The target is a type II toxin-antitoxin system RelE/ParE family toxin from Myxococcia.

Target sequence: MTRYRILPPAKEELRNASRWYEEQREGLGHVLLDEFEERLGLALEQPQAGTIVGVTARGLPIRRHRLRRFARYSILMFVDEDGTPTVLAFSHSSRDPEHWKDRIR

Starting antibody Fv, numbered sequentially along each chain: VH: QVQLKESGPGLVAPSQSLSITCTVSGFFLALEAMHWVRQPPGKGLEWLGVIAMYGRKTYNSALMSRVSISKDNSKSQVFLKMKSLQTDDTAMYYCARSDDNDGDTYGVLDYWGQGTSVTVSS VL: QAVVTQESALTTSPGETVTLTCRSSTGAVGSRYEANWVQEKPDHLFTGLIGGTSKRVPGVPARFSGSLIGDKAALTITGAQTEDEAIYFCALVYSDIQVFGGGTKLTVL

This is the structural model for those sequences.
């Protein structure tokens, strides 16, 4: 299994989305989290995949990976300087496309 | 409210296998790391291993040939399995939670179950 | 494998400041290891206090602080209270592995 990191704001976005869907229907928050894990796994196996949507201050590409069933959500991630894949956002398409920019340097 | 509860067999014969279930509530199991820890009578704590997001697992190297951790996120359950038990495996067994982040500041076991007693005896 | 050493017992009084320490046989805390602290109260009641050497778990009273003293981790209770009578375990963390010390029994008289 590949090591990875999830930034605290991204983890909070996951919690909030999961909680919201669970309130809509018991079990639906778990279905969202299952798809998140599946999509993250694919992204970890294919580090060149995903649409580049920006760069970090150090020039590392930030890639977007859309979910399938929850298609309004995307995983935004980059490979940090230590080689660790890092999820910086779990982003809903209704938000400002740059809402995550202050999480990187 | 975060709750963890272990359920195990109580008494196990030597050379047999142990299975313990930790049932959790008040958080999504998929978003956190879950640890197993044991405490032999009159002794300190021994960390057994962790299962984290994406099913990432790490075990105590002294025990890794005998210990297996798994989970079912949809049922909010974590499982400990140990094989080839001996009398010195007699202990209280605990599941405990930690934040599954980058590992720099939150590896602490913040919430613990009440523990389940396992006695290995003929 | 690392051996993690703590004081076996300490005694303090209400209102006093007490410091518990935690060290490794195989390297300095802060460079090789991070330190976590947990509290055990009677009837197997465990709670986390400090993670990442110095970061207080949310909800833990401010009188608990974590730090480094030389190559050791330290848990300091500033203004100890009678309810702080407990066993305190440190765990030294390397990668994902945690190694617990033997625990310090703190008595508050």
């Amino acid at each position: 299994m590949t090591r990875y990191r999830i930034l605290p704001p991204a983890k909070e976005e996951l919690r909030n989305a999961s909680r919201w869907y669970e309130e809509q229907r018991e079990g639906l928050g778990h279905v969202l989290l299952d798809e998140f894990e599946e999509r993250l796994g694919l992204a970890l196996e294919q580090p060149q995949a995903g649409t580049i949507v920006g760069v970090t201050a150090r020039g590392l590409p930030i890639r977007r990976h859309r979910l399938r069933r929850f298609a309004r959500y995307s995983i935004l991630m980059f490979v940090d300087e230590d080689g660790t894949p890092t999820v910086l956002a779990f982003s809903h398409s209704s938000r400002d496309p740059e809402h995550w920019k202050d999480r990187i340097r | 409210q975060v709750q963890l509860k272990e359920s195990g067999p109580g008494l196990v014969a030597p050379s047999q296998s142990l299975s313990i279930t930790c049932t959790v509530s008040g958080f999504f199991l998929a978003l956190e790391a879950m640890h197993w820890v044991r405490q032999p009578p009159g002794k300190g704590l021994e960390w057994l291993g962790v299962i984290a997001m994406y099913g990432r697992k790490t075990y105590n190297s002294a025990l890794m040939s005998r210990v297996s951790i798994s989970k079912d996120n949809s049922k909010s359950q974590v499982f400990l399995k140990m094989k080839s038990l001996q009398t010195d495996d007699t202990a209280m067994y605990y599941c405990a939670r930690s934040d599954d982040n980058d590992g720099d500041t939150y590896g602490v076991l913040d919430y613990w179950g009440q523990g389940t007693s396992v006695t290995v005896s003929s | 494998q690392a051996v993690v050493t703590q004081e076996s017992a300490l005694t303090t009084s209400p209102g006093e400041t007490v410091t518990l320490t935690c060290r490794s046989s195989t390297g300095a805390v802060g460079s090789r290891y991070e330190a976590n602290w947990v509290q055990e109260k009677p009837d197997h009641l465990f709670t986390g206090l400090i993670g990442g050497t110095s970061k207080r778990v949310p909800g833990v009273p401010a009188r608990f602080s974590g730090s480094l003293i030389g190559d050791k981790a330290a848990l300091t209770i500033t203004g100890a209270q009678t309810e702080d009578e407990a066993i305190y375990f440190c765990a030294l963390v390397y990668s994902d592995i945690q190694v617990f010390g033997g625990g310090t029994k703190l008595t508050v008289l």

All structures here, and every gain, loss or tie in binding, are computed estimates rather than measurements.

## Design 1: VH L31E + G55K

Versus the parent sequence, here the starting Fv, VH L31E + G55K is predicted to be a far weaker binder. VH L31, in CDR-H1, lies against target L14, R15 and L33, while VH G55 in CDR-H2 has no stable partner. Burying a carboxylate beside two leucines is plausibly costly, but the variant cannot be placed reliably on the target, and either change could be responsible.

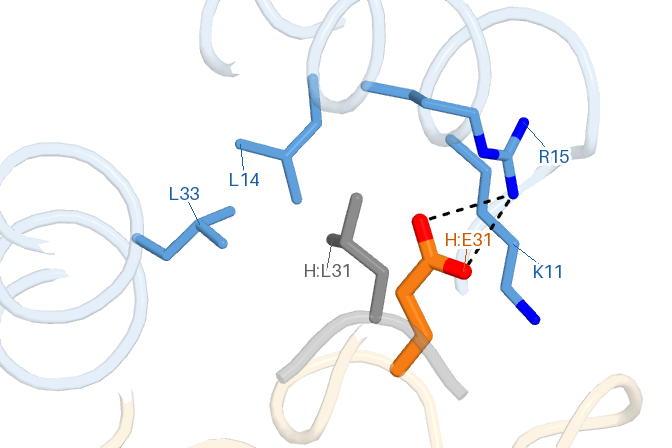
VH L31E, with the old side chain gray, the new one orange, and target K11, L14, R15 and L33 blue. Dashes in these pictures mark polar contacts in a single prediction; only those that persist from model to model count as bonds in the text.

## Design 2: VH N101L

In predicted binding, VH N101L is neither a gain nor a loss. This CDR-H3 asparagine only grazes target I6 and K11, and leucine finds no lasting contact, so little is traded. The parent sequence stands.

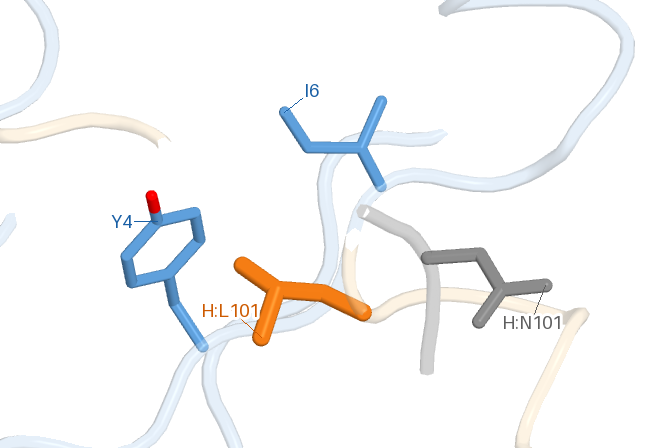
VH N101L near target Y4 and I6.

## Design 3: VH Y54L + T105K

The computed verdict on VH Y54L + T105K is much improved binding. In CDR-H2, Y54 rests on target Y4 and G41. Leucine keeps Y4, meets target helix residues E37 and L40, and adds a backbone hydrogen bond with E37. VH 105 has no stable contact before or after. Elsewhere, VH L31 gains packing with target K11 and VH D104 with target R3, while two salt bridges and a hydrogen bond disappear.

The smaller leucine may seat the loop better against the helix, though its effect is not isolated. Both changes enter the parent sequence.

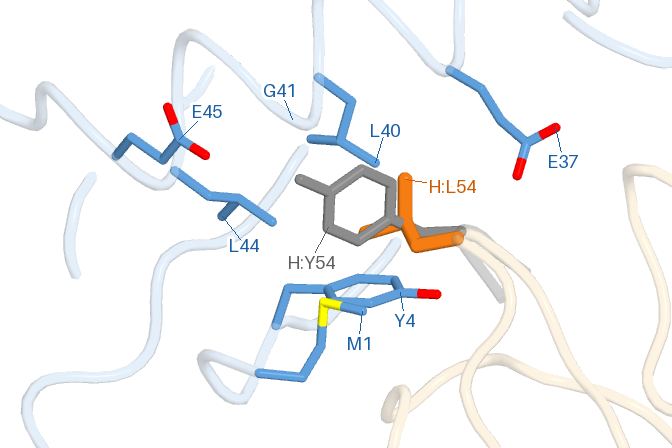
VH Y54L among target Y4, E37, L40 and G41.

## Design 4: VH D104Q

Against the new parent sequence, VH D104Q is expected to be the stronger binder. The CDR-H3 aspartate forms a salt bridge with target R3. Glutamine gives up that charge pair but stays against R3 and hydrogen-bonds to the backbone of target Y4. An amide can donate a hydrogen bond where a carboxylate cannot, which may suit this accessible main chain. The change is kept.

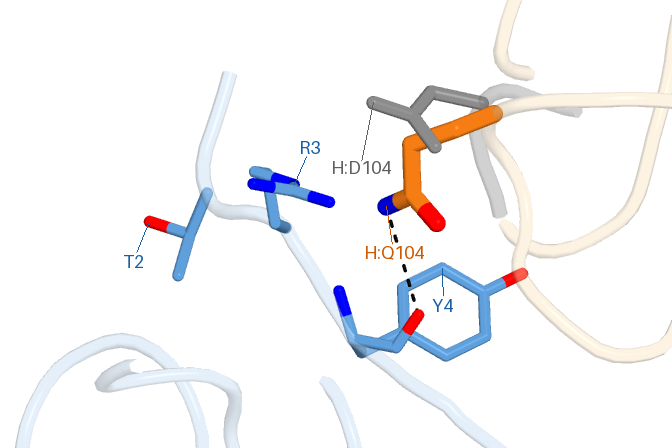
VH D104Q beside target T2, R3 and Y4.

## Design 5: VH N101L + G103I

For modelled binding, VH N101L + G103I is no advance and no setback. VH L101 retains the asparagine's main-chain hydrogen bond with target I6 and adds contact with P8 and K11. Where VH G103 merely brushes target Y4, isoleucine lies along R3 and Y4 and bonds backbone to backbone with Y4. VH D99 and D102 also gain salt bridges. The contacts do not explain why this brings no benefit, and neither change is adopted.

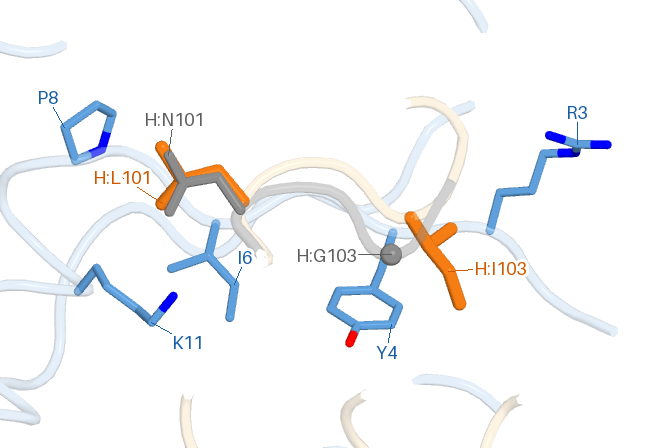
VH N101L + G103I with target R3, Y4, I6, P8 and K11.

## Design 6: VH F28L + L31I

The prediction for VH F28L + L31I is worsened binding. VH F28 spreads across target S18, R19, E22, G29, H30 and L33, whereas leucine reaches only R15 and L33. At VH 31, isoleucine still touches target K11 but loses the backbone hydrogen bond to it, along with the L14, R15 and L33 contacts. Both replacements are hydrophobic, which suggests that this helical surface also selects for shape. The pair is dropped.

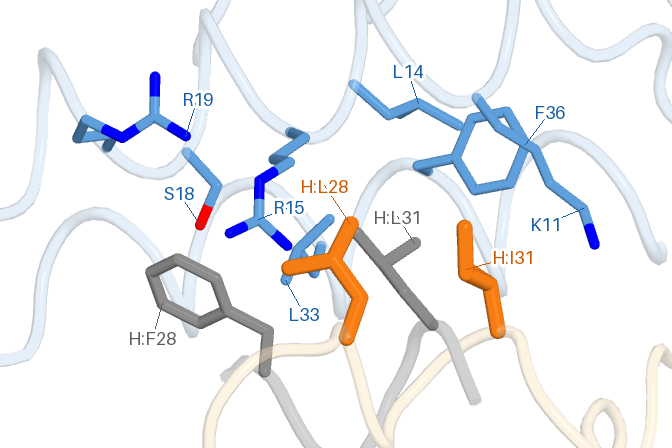
VH F28L + L31I against target K11, L14, R15, S18, R19 and L33.

## Design 7: VH G55N + N101L

Compared with the parent sequence, VH G55N + N101L is predicted to bind more strongly. VH 55 goes from no stable contact to skimming target E37. VH L101 again keeps the main-chain bond to target I6 and reaches P8 and K11. VH M53 picks up target F36 and E37, and VH D99 bridges to target K11, although VH L31 and L54 lose some packing.

Since N101L is neutral in two earlier backgrounds, the gain may depend on G55N or on the combination. Both are carried forward.

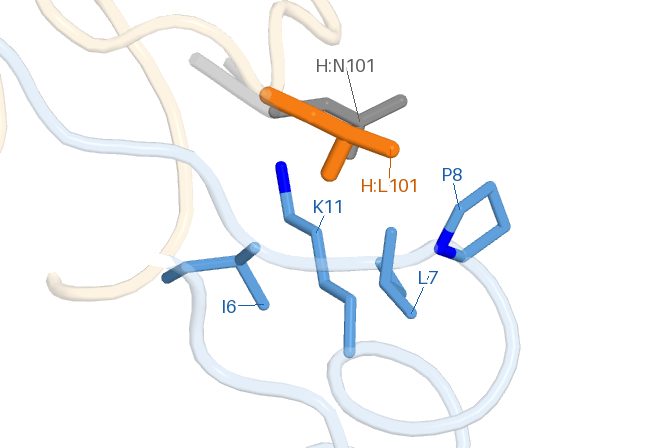
VH N101L alongside target I6, L7, P8 and K11.

## Design 8: VH D99N + VL S95N

In expected binding, VH D99N + VL S95N is level with the parent sequence, which stays. VH D99 forms salt bridges with target K11 and R15, while asparagine only grazes K11. VL 95, in CDR-L3, has no stable partner in either form. The bridges may earn little more than the cost of desolvating their charges.

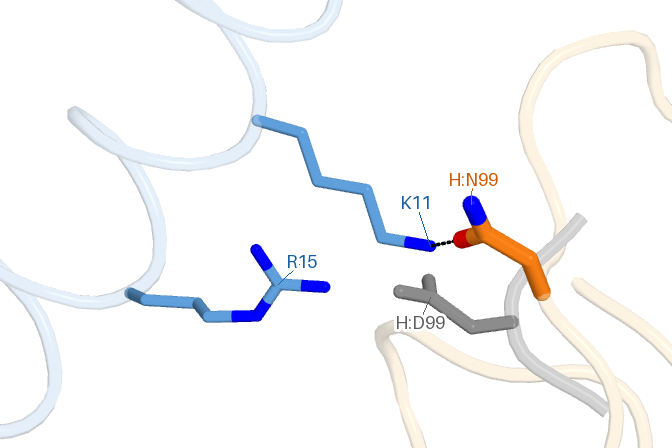
VH D99N facing target K11 and R15.

## Design 9: VH F28D + L31Q

The computed verdict on VH F28D + L31Q is greatly worsened binding. The broad footprint of VH F28 shrinks to a hydrogen bond with target H30. VH Q31 hydrogen-bonds to target R15 and S18 but abandons the leucine's packing with L14, R15 and L33. VH A30 and M53 lose hydrophobic contacts too. Polar bonds apparently cannot replace the buried nonpolar surface, and the pair is discarded.

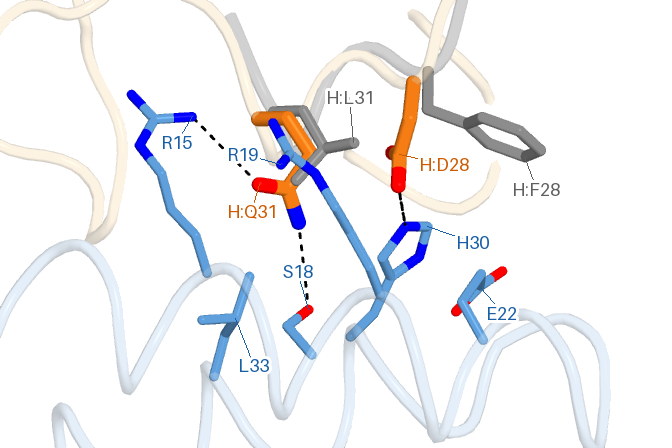
VH F28D + L31Q, with the old binder laid onto the new pose, near target R15, S18, H30 and L33.

## Design 10: VH D99N + D100L

Versus the parent sequence, VH D99N + D100L is modelled as an equally good binder. VH 99 exchanges its salt bridges for a hydrogen bond to target K11. VH 100 stays peripheral, brushing target K11 as aspartate and both Y4 and K11 as leucine. Neither charge seems essential, and the parent sequence is retained.

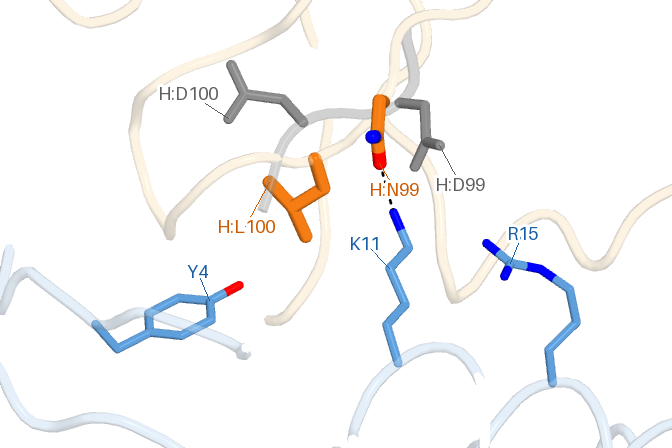
VH D99N + D100L with target Y4, K11 and R15.

## Design 11: VH D100L

In predicted binding, VH D100L alone neither gains nor loses. A glancing contact with target K11 gives way to packing against target Y4. VH L54 and G103 also gain contacts, but VH L101 lets go of target K11. These shifts may offset one another, and the change is not kept.

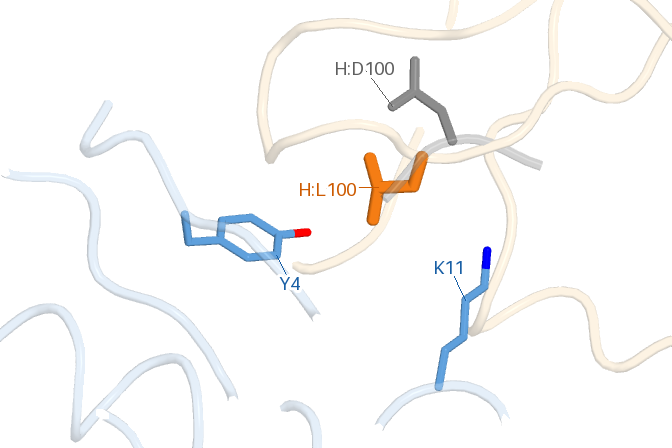
VH D100L near target Y4 and K11.

## Design 12: VH M53N + D102Y

The modelled result for VH M53N + D102Y is sharply worsened binding. VH M53 nestles against target I6, F36 and E37, and asparagine trades all of that for a hydrogen bond to target Y4. VH 102 moves from grazing target Y4 to leaning on R5, while VH R56, L101 and Q104 lose contacts. Removing methionine from a largely nonpolar patch is the likelier cause, though the tyrosine may contribute. Both changes are dropped.

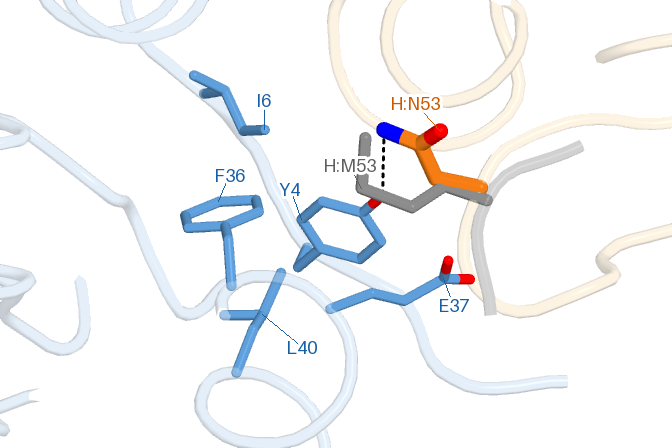
VH M53N among target Y4, I6, F36, E37 and L40.

## Design 13: VH L101V + Q104H

VH L101V + Q104H is expected to bind about as well as the parent sequence. The shorter valine loses target P8 and K11 but preserves the main-chain bond with I6. Histidine lies against target R3 as glutamine does, and adds a hydrogen bond to it. Either the effects cancel or both are small, and the parent sequence stands.

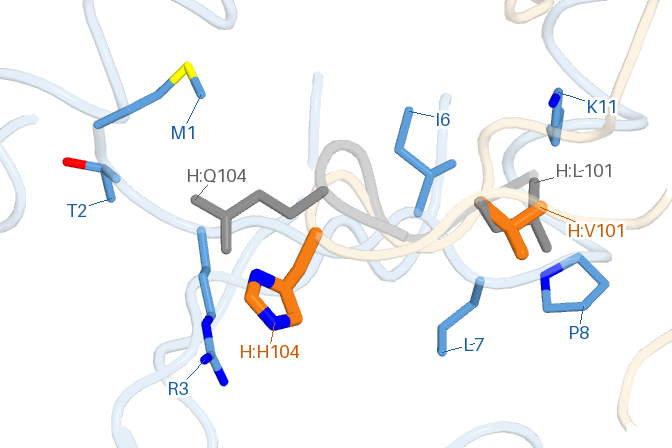
VH L101V + Q104H along target R3, I6, P8 and K11.

## Design 14: VH D99N

For computed binding, VH D99N alone is a step neither forward nor back. A hydrogen bond to target K11 replaces the salt bridges with K11 and R15, supporting the inference that this charge is dispensable. The parent sequence keeps its aspartate.

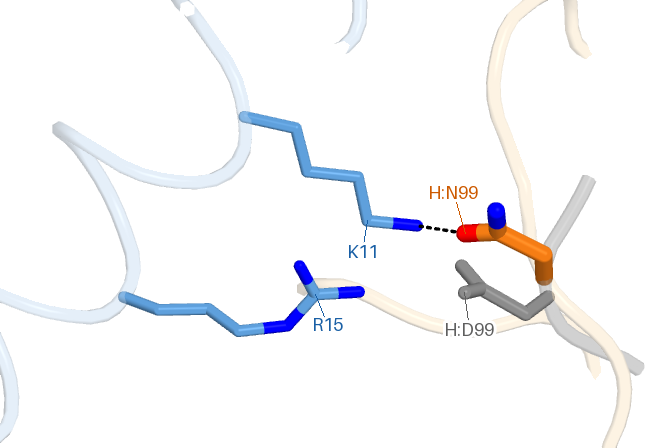
VH D99N beside target K11 and R15.

## Design 15: VH R56Q + Q104H

The predicted verdict on VH R56Q + Q104H is steady binding. VH R56 touches target M1 and Y4 and hydrogen-bonds to the T2 backbone. Glutamine loses only Y4, so a neutral hydrogen-bonding side chain may suffice. At VH 104, histidine this time loses the contact with target R3. Neither change is adopted.

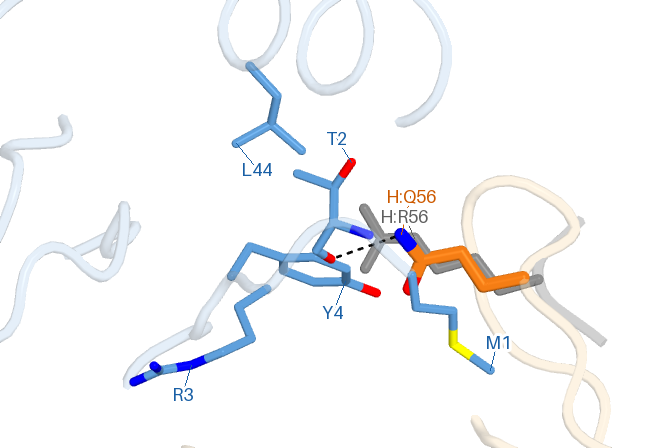
VH R56Q with target M1, T2, R3 and Y4.

## Design 16: VH D99L + D102E

Versus the parent sequence, VH D99L + D102E is predicted to be just as good a binder. Leucine at VH 99 forfeits the bridges to target K11 and R15 and finds no stable substitute, while VH 102 shifts a faint contact from target Y4 to P8. Again the bridges appear to add little, and the parent sequence stays.

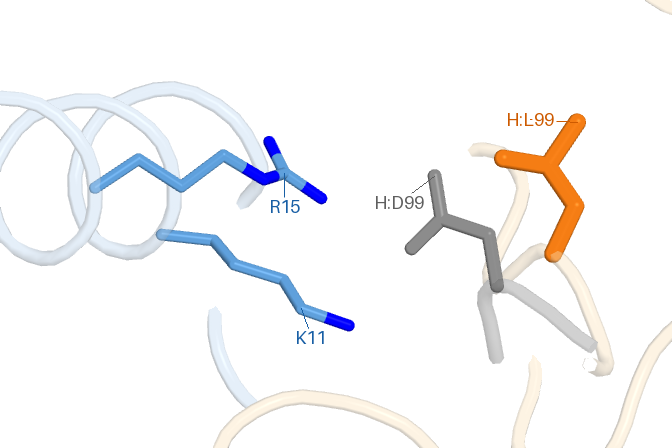
VH D99L near target K11 and R15.

## What the target wants

The best overall is design 7, carrying VH Y54L + G55N + N101L + D104Q + T105K with VL unchanged. Its interface is confidently modelled, and it is predicted to bind far better than the starting Fv.

Final sequence: VH: QVQLKESGPGLVAPSQSLSITCTVSGFFLALEAMHWVRQPPGKGLEWLGVIAMLNRKTYNSALMSRVSISKDNSKSQVFLKMKSLQTDDTAMYYCARSDDLDGQKYGVLDYWGQGTSVTVSS VL: QAVVTQESALTTSPGETVTLTCRSSTGAVGSRYEANWVQEKPDHLFTGLIGGTSKRVPGVPARFSGSLIGDKAALTITGAQTEDEAIYFCALVYSDIQVFGGGTKLTVL

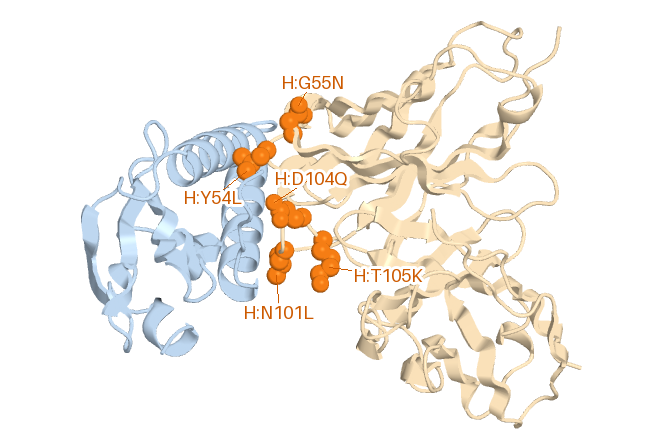
The final complex, with the target pale blue, the binder pale orange and side chains that differ from the start as orange spheres.

The predictions favor well-fitted hydrophobic side chains against the target's helices: phenylalanine at VH 28 and leucine at VH 31 around target L33, methionine at VH 53 by target I6 and F36, and leucine at VH 54 by target Y4 and E37. Each preference is inferred from paired changes.

Along the target's N-terminal segment, they favor glutamine over aspartate at VH 104, with histidine tolerated. Hydrogen bonds from VH 56 and 101 to the target backbone survive side-chain swaps. The acids at VH 99 and 100 appear optional, despite the basic target residues nearby.

The changes to avoid are polar or charged replacements at VH 28, 31 and 53, and even hydrophobic reshaping of the VH 28 and 31 pair. Every design that disturbs those positions is predicted to bind more weakly.